User: The target is a SAM-dependent methyltransferase from unclassified Flavobacteriaceae.

Target sequence: MIIMNKSKIITNDGSPTIYLKDLNEHYHSKYGAISESKYVFIKNGLKFWKKNNPNFNSCNIFEMGFGTGLNTILTYEFSIKNKLKINYHTIDSSPLTKNEIKFLDYSKFFNNKNTQLIFEKLHHKSWEEIHSIEGKFYFLKINKKIQNFQFSSKYDIIYYDAFSSRVQPELWKETIFRPIIKSLNKSGIFVTYSSMGNLRRTLIKSGMKVEKIDGPIGKREMIRAIKI

Starting minibinder: NDDDDEEEFLEYLLTKLFFITLKVFYEKAKYVKENIGDEELYDELIKEYNEFVDFYVDIDKPSEEEVQELLDFYRDVRR

This is the structural model for those sequences.
């Protein structure tokens, strides 16, 4: 793997993120890592799913792009607050280094001071094994390229949080999306920060109801799709 | 239905107020960090930001009361 030049950046909401200099790309929005993740994946993803599935006591989530682990820890907080069992599977081929993880201090943004410790443990937990956290949150990190991954589980929510198509266009093609969409249960949702037209068309072709909704700051729209 | 239309309109208002207020908050926090350097003031702004974001995310059913609360927060952050 080519070692990339990375910098540590504080976004406008004060939250830390990582910037890839060689790609001119951030792991998170430079405007606000926390607010973007909460808006895109918590409000418009997990909370939306829970509202439409009120009798379900568990939720299976697949995340494309573990990255900084921010979506994971915010989903963990939702799980605890709402007493919702979550099976959380995430895939990433380029894990952060220990030094990079230490920079990601979100303690000012968590409601519980122990949450930062749990965030750090998520990064330190072994890959390819399921870890139970607080008896409600079951966490699996998969260290593979999505192109080489074979789906064997079904999911209620997909968080699609790969780098943009400008940087990694190969991750924004129908061949990537098809097996992911196939892994969704009926009434499951696909949520991403992107409003890319070929993604929208792929989702429609796969029989999903596609919504364009207001995007986070810096993006006009984002996509949410529901499997009918 | 009139109730569904009202809820959709209130959700629209809440979303627009949320992003307008976020933009003001980002500008204020950046200004404080870059030009004032008062760490205590910056930490207070981050705390208010977190409370605002969580208030918005936690809204289950939009209401006129919640729209008014976001309006009040918007006015407060602009001062």
């Amino acid at each position: 793997m080519i070692i990339m030049n990375k910098s540590k950046i504080i976004t406008n909401d004060g939250s830390p993120t990582i910037y890839l200099k060689d790609l001119n790309e951030h792991y998170h929005s430079k405007y606000g890592a926390i607010s973007e993740s909460k808006y895109v994946f918590i409000k418009n993803g997990l909370k939306f799913w829970k509202k439409n599935n009120p009798n379900f006591n568990s939720c299976n989530i697949f995340e494309m792009g573990f990255g900084t682990g921010l979506n994971t820890i915010l989903t963990y907080e939702f799980s605890i607050k709402n007493k919702l069992k979550i099976n959380y599977h995430t895939i990433d081929s380029s894990p952060l280094t220990k030094n990079e993880i230490k920079f990601l201090d979100y303690s000012k943004f968590f409601n519980n001071k122990n949450t930062q410790l749990i965030f750090e443990k998520l990064h330190h937990k072994s890959w390819e094994e399921i870890h139970s956290i607080e008896g409600k949150f079951y966490f699996l990190k998969i260290n593979k390229k999505i192109q080489n991954f074979q789906f064997s589980s079904k999911y209620d929510i997909i968080y699609y949080d790969a780098f943009s198509s400008r940087v990694q266009p190969e991750l924004w093609k129908e061949t990537i999306f098809r097996p992911i969409i196939k892994s969704l249960n009926k009434s499951g949702i696909f949520v991403t920060y992107s409003s890319m037209g070929n993604l929208r068309r792929t989702l429609i072709k796969s029989g999903m109801k596609v919504e364009k909704i207001d995007g986070p700051i810096g993006k006009r729209e984002m996509i949410r799709a529901i499997k009918i | 239905n009139d109730d569904d239309d009202e809820e959709e309109f209130l959700e629209y208002l809440l979303t627009k107020l949320f992003f307008i207020t976020l933009k003001v908050f980002y500008e204020k926090a950046k200004y404080v960090k870059e030009n004032i350097g008062d760490e205590e003031l910056y930490d207070e702004l981050i705390k208010e930001y977190n409370e605002f974001v969580d208030f918005y995310v936690d809204i289950d059913k939009p209401s006129e009361e919640e729209v008014q609360e976001l309006l009040d927060f918007y006015r407060d952050v602009r001062r």

Reply: Every structure and binding outcome here is computed, with no experiment behind it.

User: What happens in the first step, with aspartate in place of Thr15 and asparagine in place of Phe19?

Reply: Predicted binding is greatly reduced, and no reliable pose emerges. In the starting binder's first helix, Thr15 rests against target Asp214, and Phe19 against target Tyr39, Pro216 and Ile217. The mutations may set like charges together and strip away nonpolar contact.

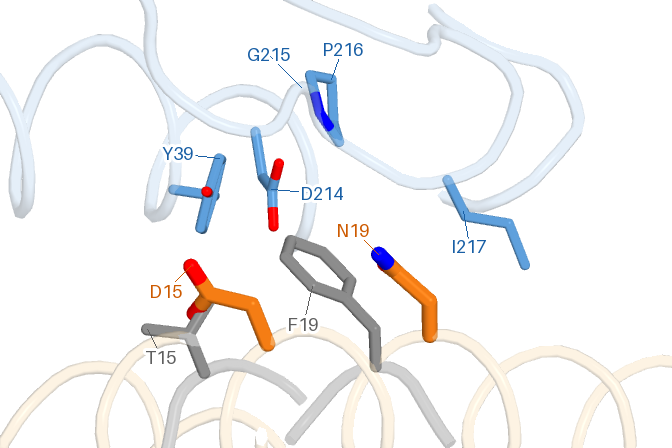
Asp15 and Asn19 near target Tyr39 and Asp214 through Ile217, with old side chains gray, new ones orange and target residues blue. The close-ups each come from a single predicted structure, whose polar contacts are dashed; some don't hold up in repeat predictions, and the text doesn't count them.

User: What about isoleucine in place of Phe19 and valine in place of Asp58?

Reply: These are predicted to diminish binding sharply, leaving the pose uncertain. Isoleucine may fit poorly where the ring sat, while valine cannot keep the second helix's salt bridge from Asp58 to target Lys81. Either could be responsible.

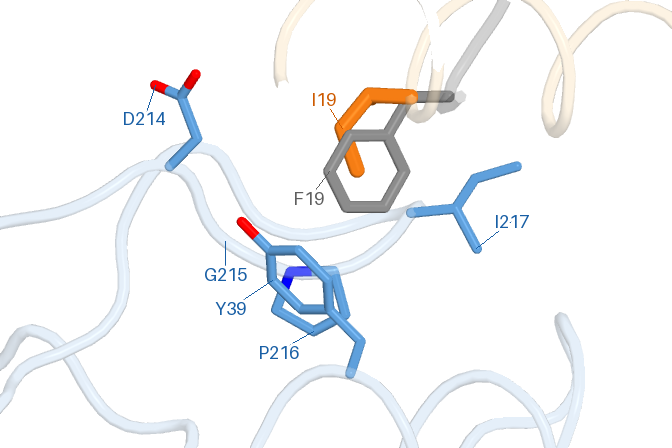
Isoleucine in place of Phe19, near target Tyr39 and Asp214 through Ile217.

User: And phenylalanine in place of Ile46, with histidine in place of Tyr49?

Reply: Predicted binding is much reduced. On the second helix, Phe46 keeps isoleucine's contact with target Phe109 and adds Gly14 and Lys108. His49 retains a hydrogen bond to target Ser35 but loses those to Asp13 and the Ser35 backbone. Binder Tyr26 also loses contacts, suggesting a disturbance that spreads to the first helix.

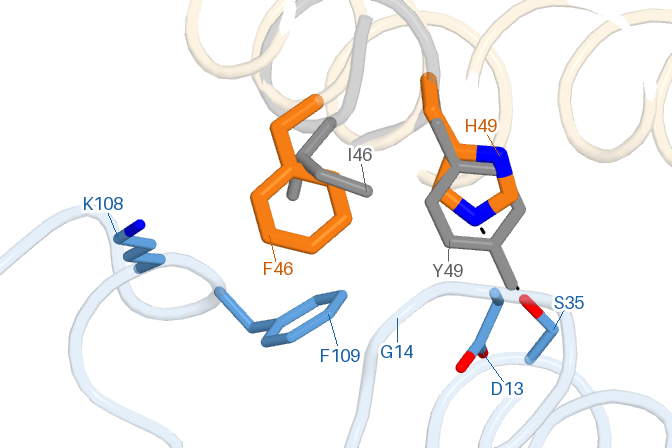
Phe46 and His49 with target Asp13, Gly14, Ser35, Lys108 and Phe109.

User: How does leucine in place of Phe19 fare, with isoleucine in place of Ala29?

Reply: Predicted binding is improved, making this the running best. Leu19 stays against target Tyr39, trading Pro216 and Ile217 for Asp214. Farther along the first helix, Ile29 settles onto target Asn12, which alanine only grazed, and binder Phe18 now reaches target Tyr39. Closer packing may explain the gain, though neither mutation is isolated.

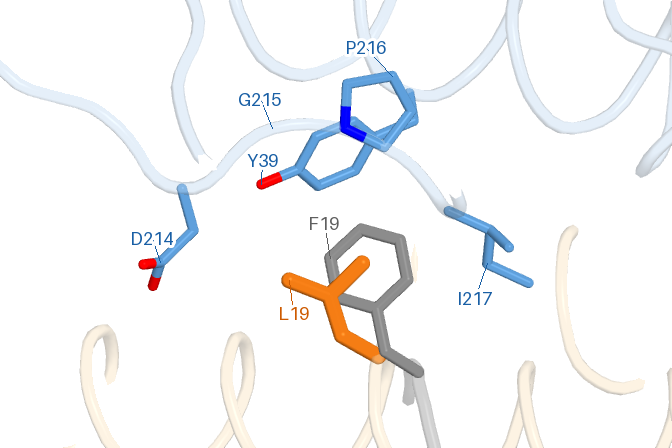
Leucine in place of Phe19, near target Tyr39 and Asp214 through Ile217.

User: From there, what about isoleucine in place of Leu19 and serine in place of Asp54?

Reply: Predicted binding is heavily reduced. Ile19 leaves target Tyr39 and Asp214 and only brushes Gly215 and Ile217, perhaps because it branches closer to the backbone than leucine. On the second helix, uncharged Ser54 gives up the salt bridge to target Lys38.

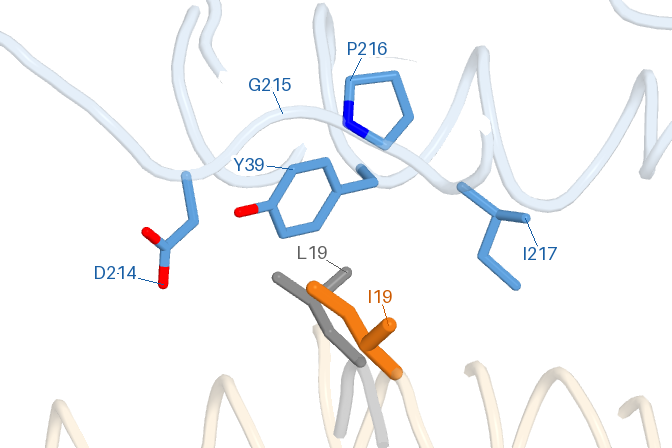
Isoleucine in place of Leu19, near target Tyr39 and Asp214 through Ile217.

User: What comes of lysine in place of Leu19, leucine in place of Tyr26 and phenylalanine in place of Lys33?

Reply: This step is predicted to diminish binding greatly, with no dependable pose. It puts a charge where Leu19 meets target Tyr39 and removes the ring lying against target Asn12 and Tyr31, both plausible costs. Binder Lys33, also on the first helix, had no stable contact to lose.

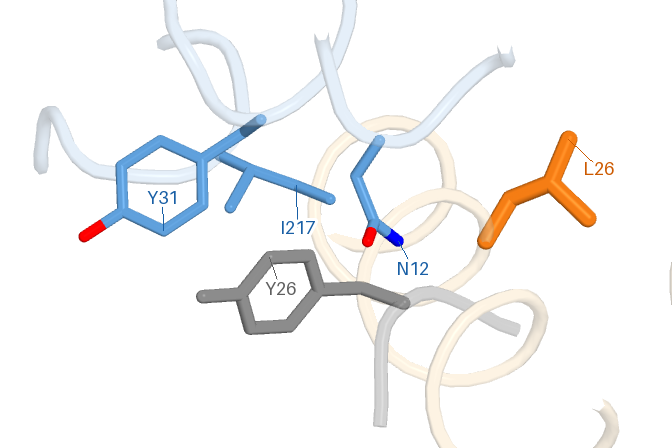
Leucine in place of Tyr26, overlaid on the earlier pose, with target Asn12, Tyr31 and Ile217.

User: And leucine in place of Phe18, phenylalanine in place of Ile46 and asparagine in place of Pro62?

Reply: Predicted binding is far reduced, and the pose is unresolved. Binder Phe18 lay against target Tyr39, and Ile46 against target Asp13 and Phe109, while Pro62, in a loop, made no lasting contact. Both variants with Phe46 fare badly, hinting that the ring is too bulky, though other mutations accompany it.

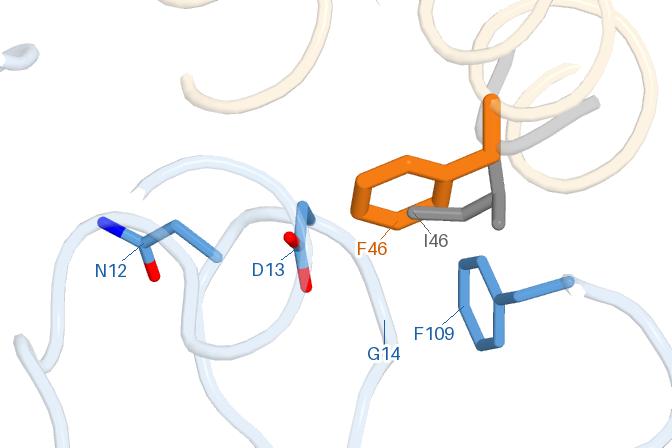
Phenylalanine in place of Ile46, near target Asn12, Asp13, Gly14 and Phe109.

User: What about threonine in place of Ile29 and glutamate in place of Val53?

Reply: Predicted binding is strongly reduced. The smaller Thr29 hardly reaches target Asn12. On the second helix, Val53 sat against target Ser35 and Lys38. Glu53 hydrogen-bonds to that serine but brings its negative charge near target Asp13, a likely repulsion, and binder Tyr49 loses its hold on the serine.

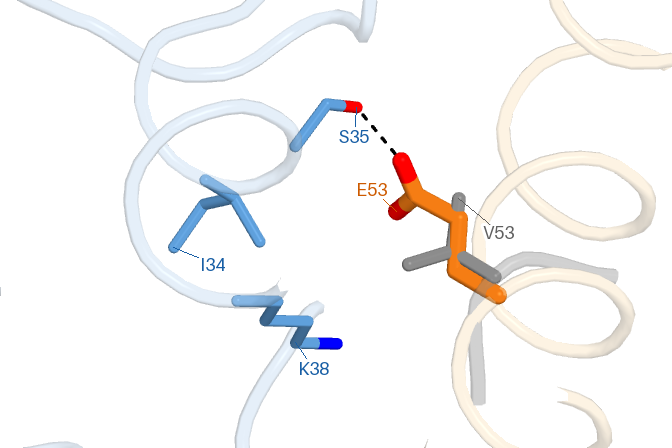
Glutamate in place of Val53, with target Ile34, Ser35 and Lys38.

User: How about glutamine in place of Glu11 and methionine in place of Pro62?

Reply: The pair is predicted to diminish binding substantially. Glu11, on the first helix, only skimmed target Lys43, and neither new residue makes steady contact. Yet the pose shifts, and binder Glu7 loses its salt bridge to target Lys51. The mutated residues' own contacts do not explain so large an effect.

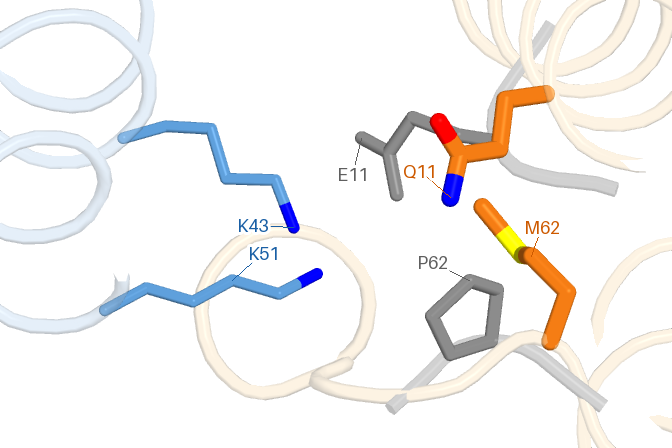
Gln11 and Met62, shown with target Lys43 and Lys51.

User: And tyrosine in place of Phe9, with arginine in place of Lys33?

Reply: These are predicted to boost binding, and both join the running best. Position 9, on the first helix, makes no steady contact before or after. Arg33 reaches target Ile10, which lysine did not, so its longer side chain is the likelier contributor.

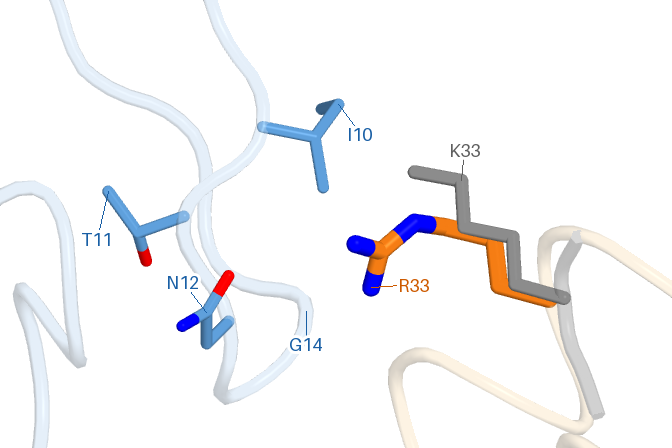
Arginine in place of Lys33, with the old binder overlaid on the new pose, near target Ile10, Thr11, Asn12 and Gly14.

User: What about tyrosine in place of Phe25 and leucine in place of Ile59?

Reply: Predicted binding is essentially unchanged, so neither is kept. Position 25, on the first helix, still has no regular partner. In the binder's loop, position 59 moves its hydrogen bond from target Lys43 to Lys47. That bond uses the backbone, which may explain the tolerance.

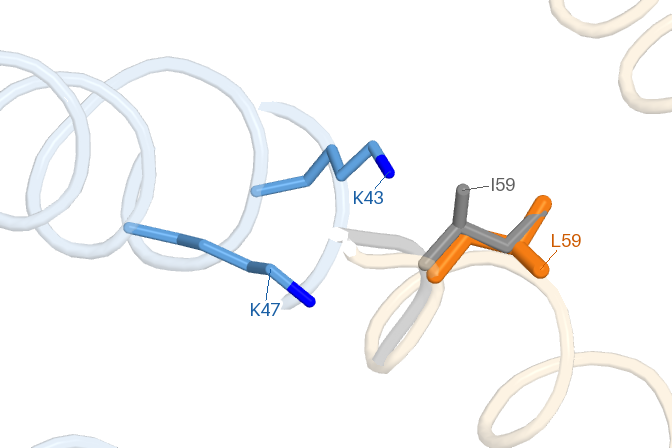
Leucine in place of Ile59, with target Lys43 and Lys47.

User: What happens with alanine in place of both Leu19 and Ile29?

Reply: Predicted binding is markedly reduced. In the running best, Leu19 meets target Tyr39 and Ile217, and Ile29 meets target Asp13. Ala19 holds no contact and Ala29 just grazes target Asn12, so methyl groups seem too short. New contacts elsewhere do not compensate.

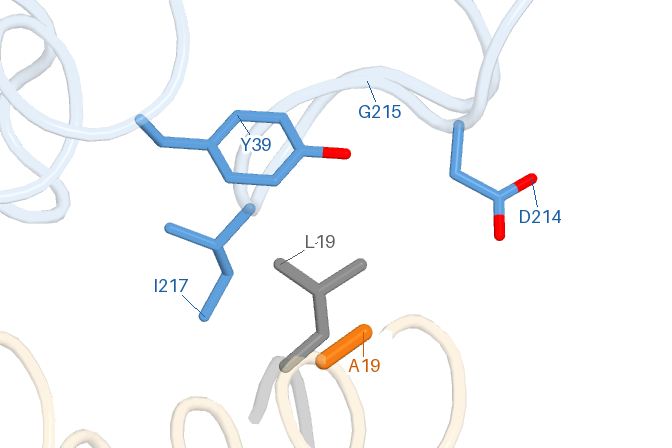
Alanine in place of Leu19, near target Tyr39, Asp214, Gly215 and Ile217.

User: And aspartate in place of Glu27, glutamate in place of Leu41 and histidine in place of Tyr49?

Reply: Predicted binding is improved, and all three enter the running best. Positions 27 and 41, one on each helix, have no steady target contact either way. His49 still touches target Asp13 but gives up tyrosine's hydrogen bonds to Asp13 and Ser35 and its contact with Phe109. The gain may come from the first helix, where Lys23, Tyr26 and Ile29 now meet target Ile217, Ser35 and Asn12, respectively. His49 is evidently tolerated here, adding to the suspicion of Phe46 in their earlier pairing.

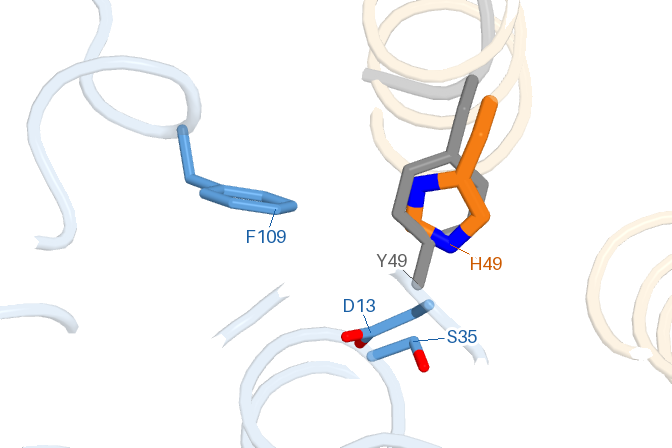
Histidine in place of Tyr49, with target Asp13, Ser35 and Phe109.

User: What about serine in place of Leu22, lysine in place of Ile29 and leucine in place of Val57?

Reply: Predicted binding is sharply reduced. On the first helix, Ser22 loses leucine's packing against target Ser35 and Ile217, while Lys29 keeps target Asp13 but loses Asn12. On the second, Leu57 gains target Lys38, Ile42 and Lys43 but drops the backbone hydrogen bond to Lys47. The lost contacts probably outweigh the new ones.

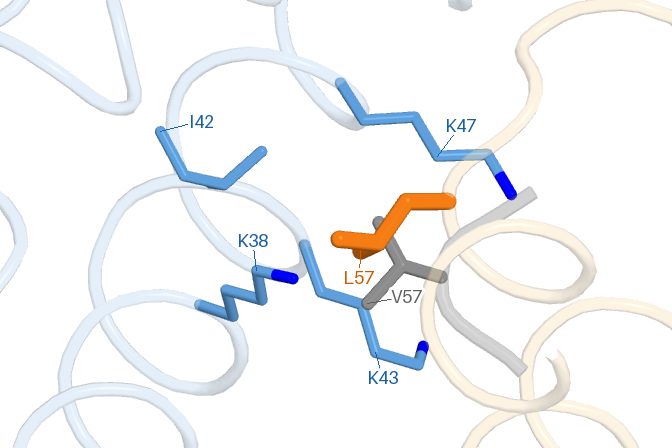
Leucine in place of Val57, with target Lys38, Ile42, Lys43 and Lys47.

User: And arginine in place of Lys16, with asparagine in place of Tyr26?

Reply: Predicted binding is about the same, and the running best stands. Arg16 preserves the first helix's salt bridge to target Asp214. Asn26 covers less surface than tyrosine, but keeps target Asn12, Asp13 and the hydrogen bond to Ser35, and adds a bond to the Tyr31 backbone. Polar bonding may offset the missing ring.

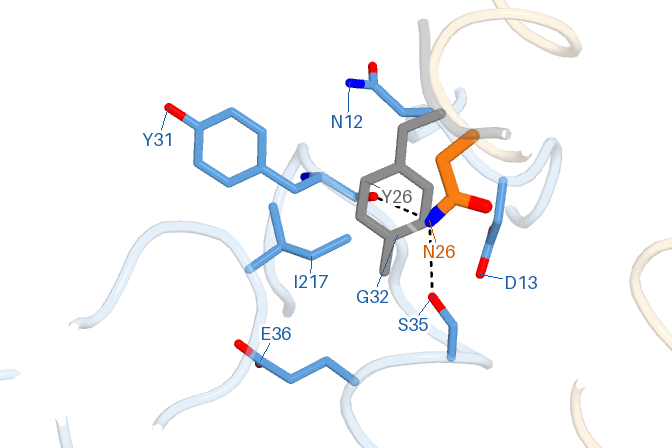
Asparagine in place of Tyr26, among target Asn12, Asp13, Tyr31, Gly32, Ser35, Glu36 and Ile217.

User: How does lysine in place of Glu11 fare, with phenylalanine in place of Asn50?

Reply: This step is predicted to diminish binding severely, yielding no trustworthy pose. On the second helix, Asn50 touched target Phe109 and hydrogen-bonded to the Lys108 backbone, a bond phenylalanine's side chain cannot make. Binder Lys11 may also repel target Lys43.

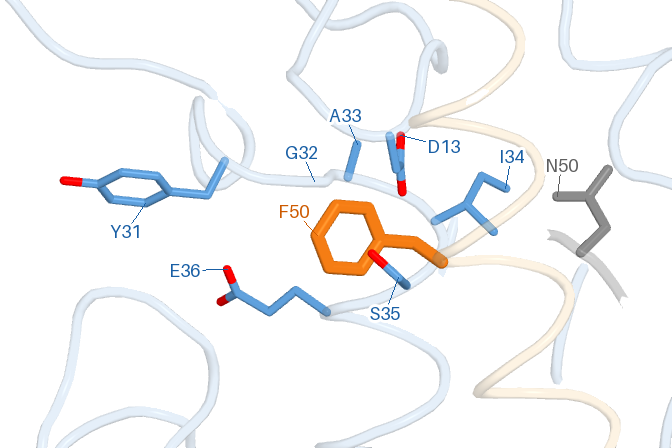
Phenylalanine in place of Asn50, overlaid on the earlier pose, near target Asp13 and Tyr31 through Glu36.

User: Which design comes out best overall?

Reply: The one carrying Tyr9, Leu19, Asp27, Ile29, Arg33, Glu41 and His49. Its predicted binding is greatly improved over the start, with a confidently modelled interface.

Final sequence: NDDDDEEEYLEYLLTKLFLITLKVFYDKIKYVRENIGDEEEYDELIKEHNEFVDFYVDIDKPSEEEVQELLDFYRDVRR

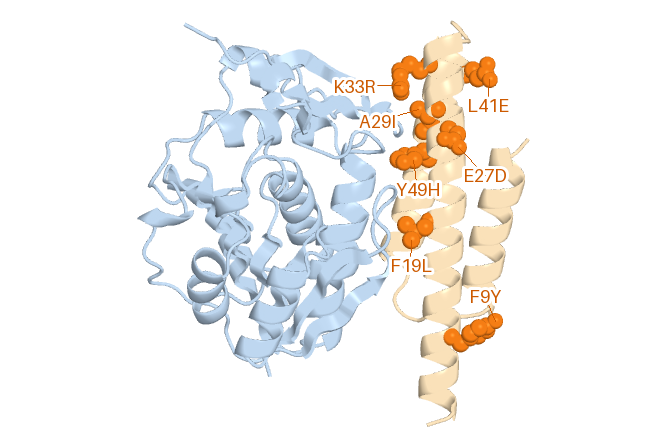
The final complex, with the target pale blue, the binder pale orange and side chains differing from the start as orange spheres.

User: What does this target want from a binder?

Reply: On the binder's first helix, the predictions favor nonpolar Phe18, Leu19 and Leu22 against the target's Tyr39 and Ile217 region, with Ile29 and Arg33 reaching target Ile10 through Asp13. Position 16 suits a positive charge facing target Asp214. Position 26 accepts tyrosine or asparagine, both able to hydrogen-bond to target Ser35.

On the second helix, they favor Ile46 and Asn50 at target Phe109, histidine or tyrosine at 49, and a small nonpolar Val53. Binder Glu7, Asp43, Asp54, Asp58 and Asp60 supply acids for target Lys51, Lys108, Lys38, Lys81 and Lys47, respectively.

They disfavor isoleucine, alanine or polar residues at binder position 19, smaller residues at 22 or 29, phenylalanine at 46 or 50, acids at 15 or 53, and losing the acids at 11, 54 or 58. Since every step combines mutations, each individual preference remains an inference.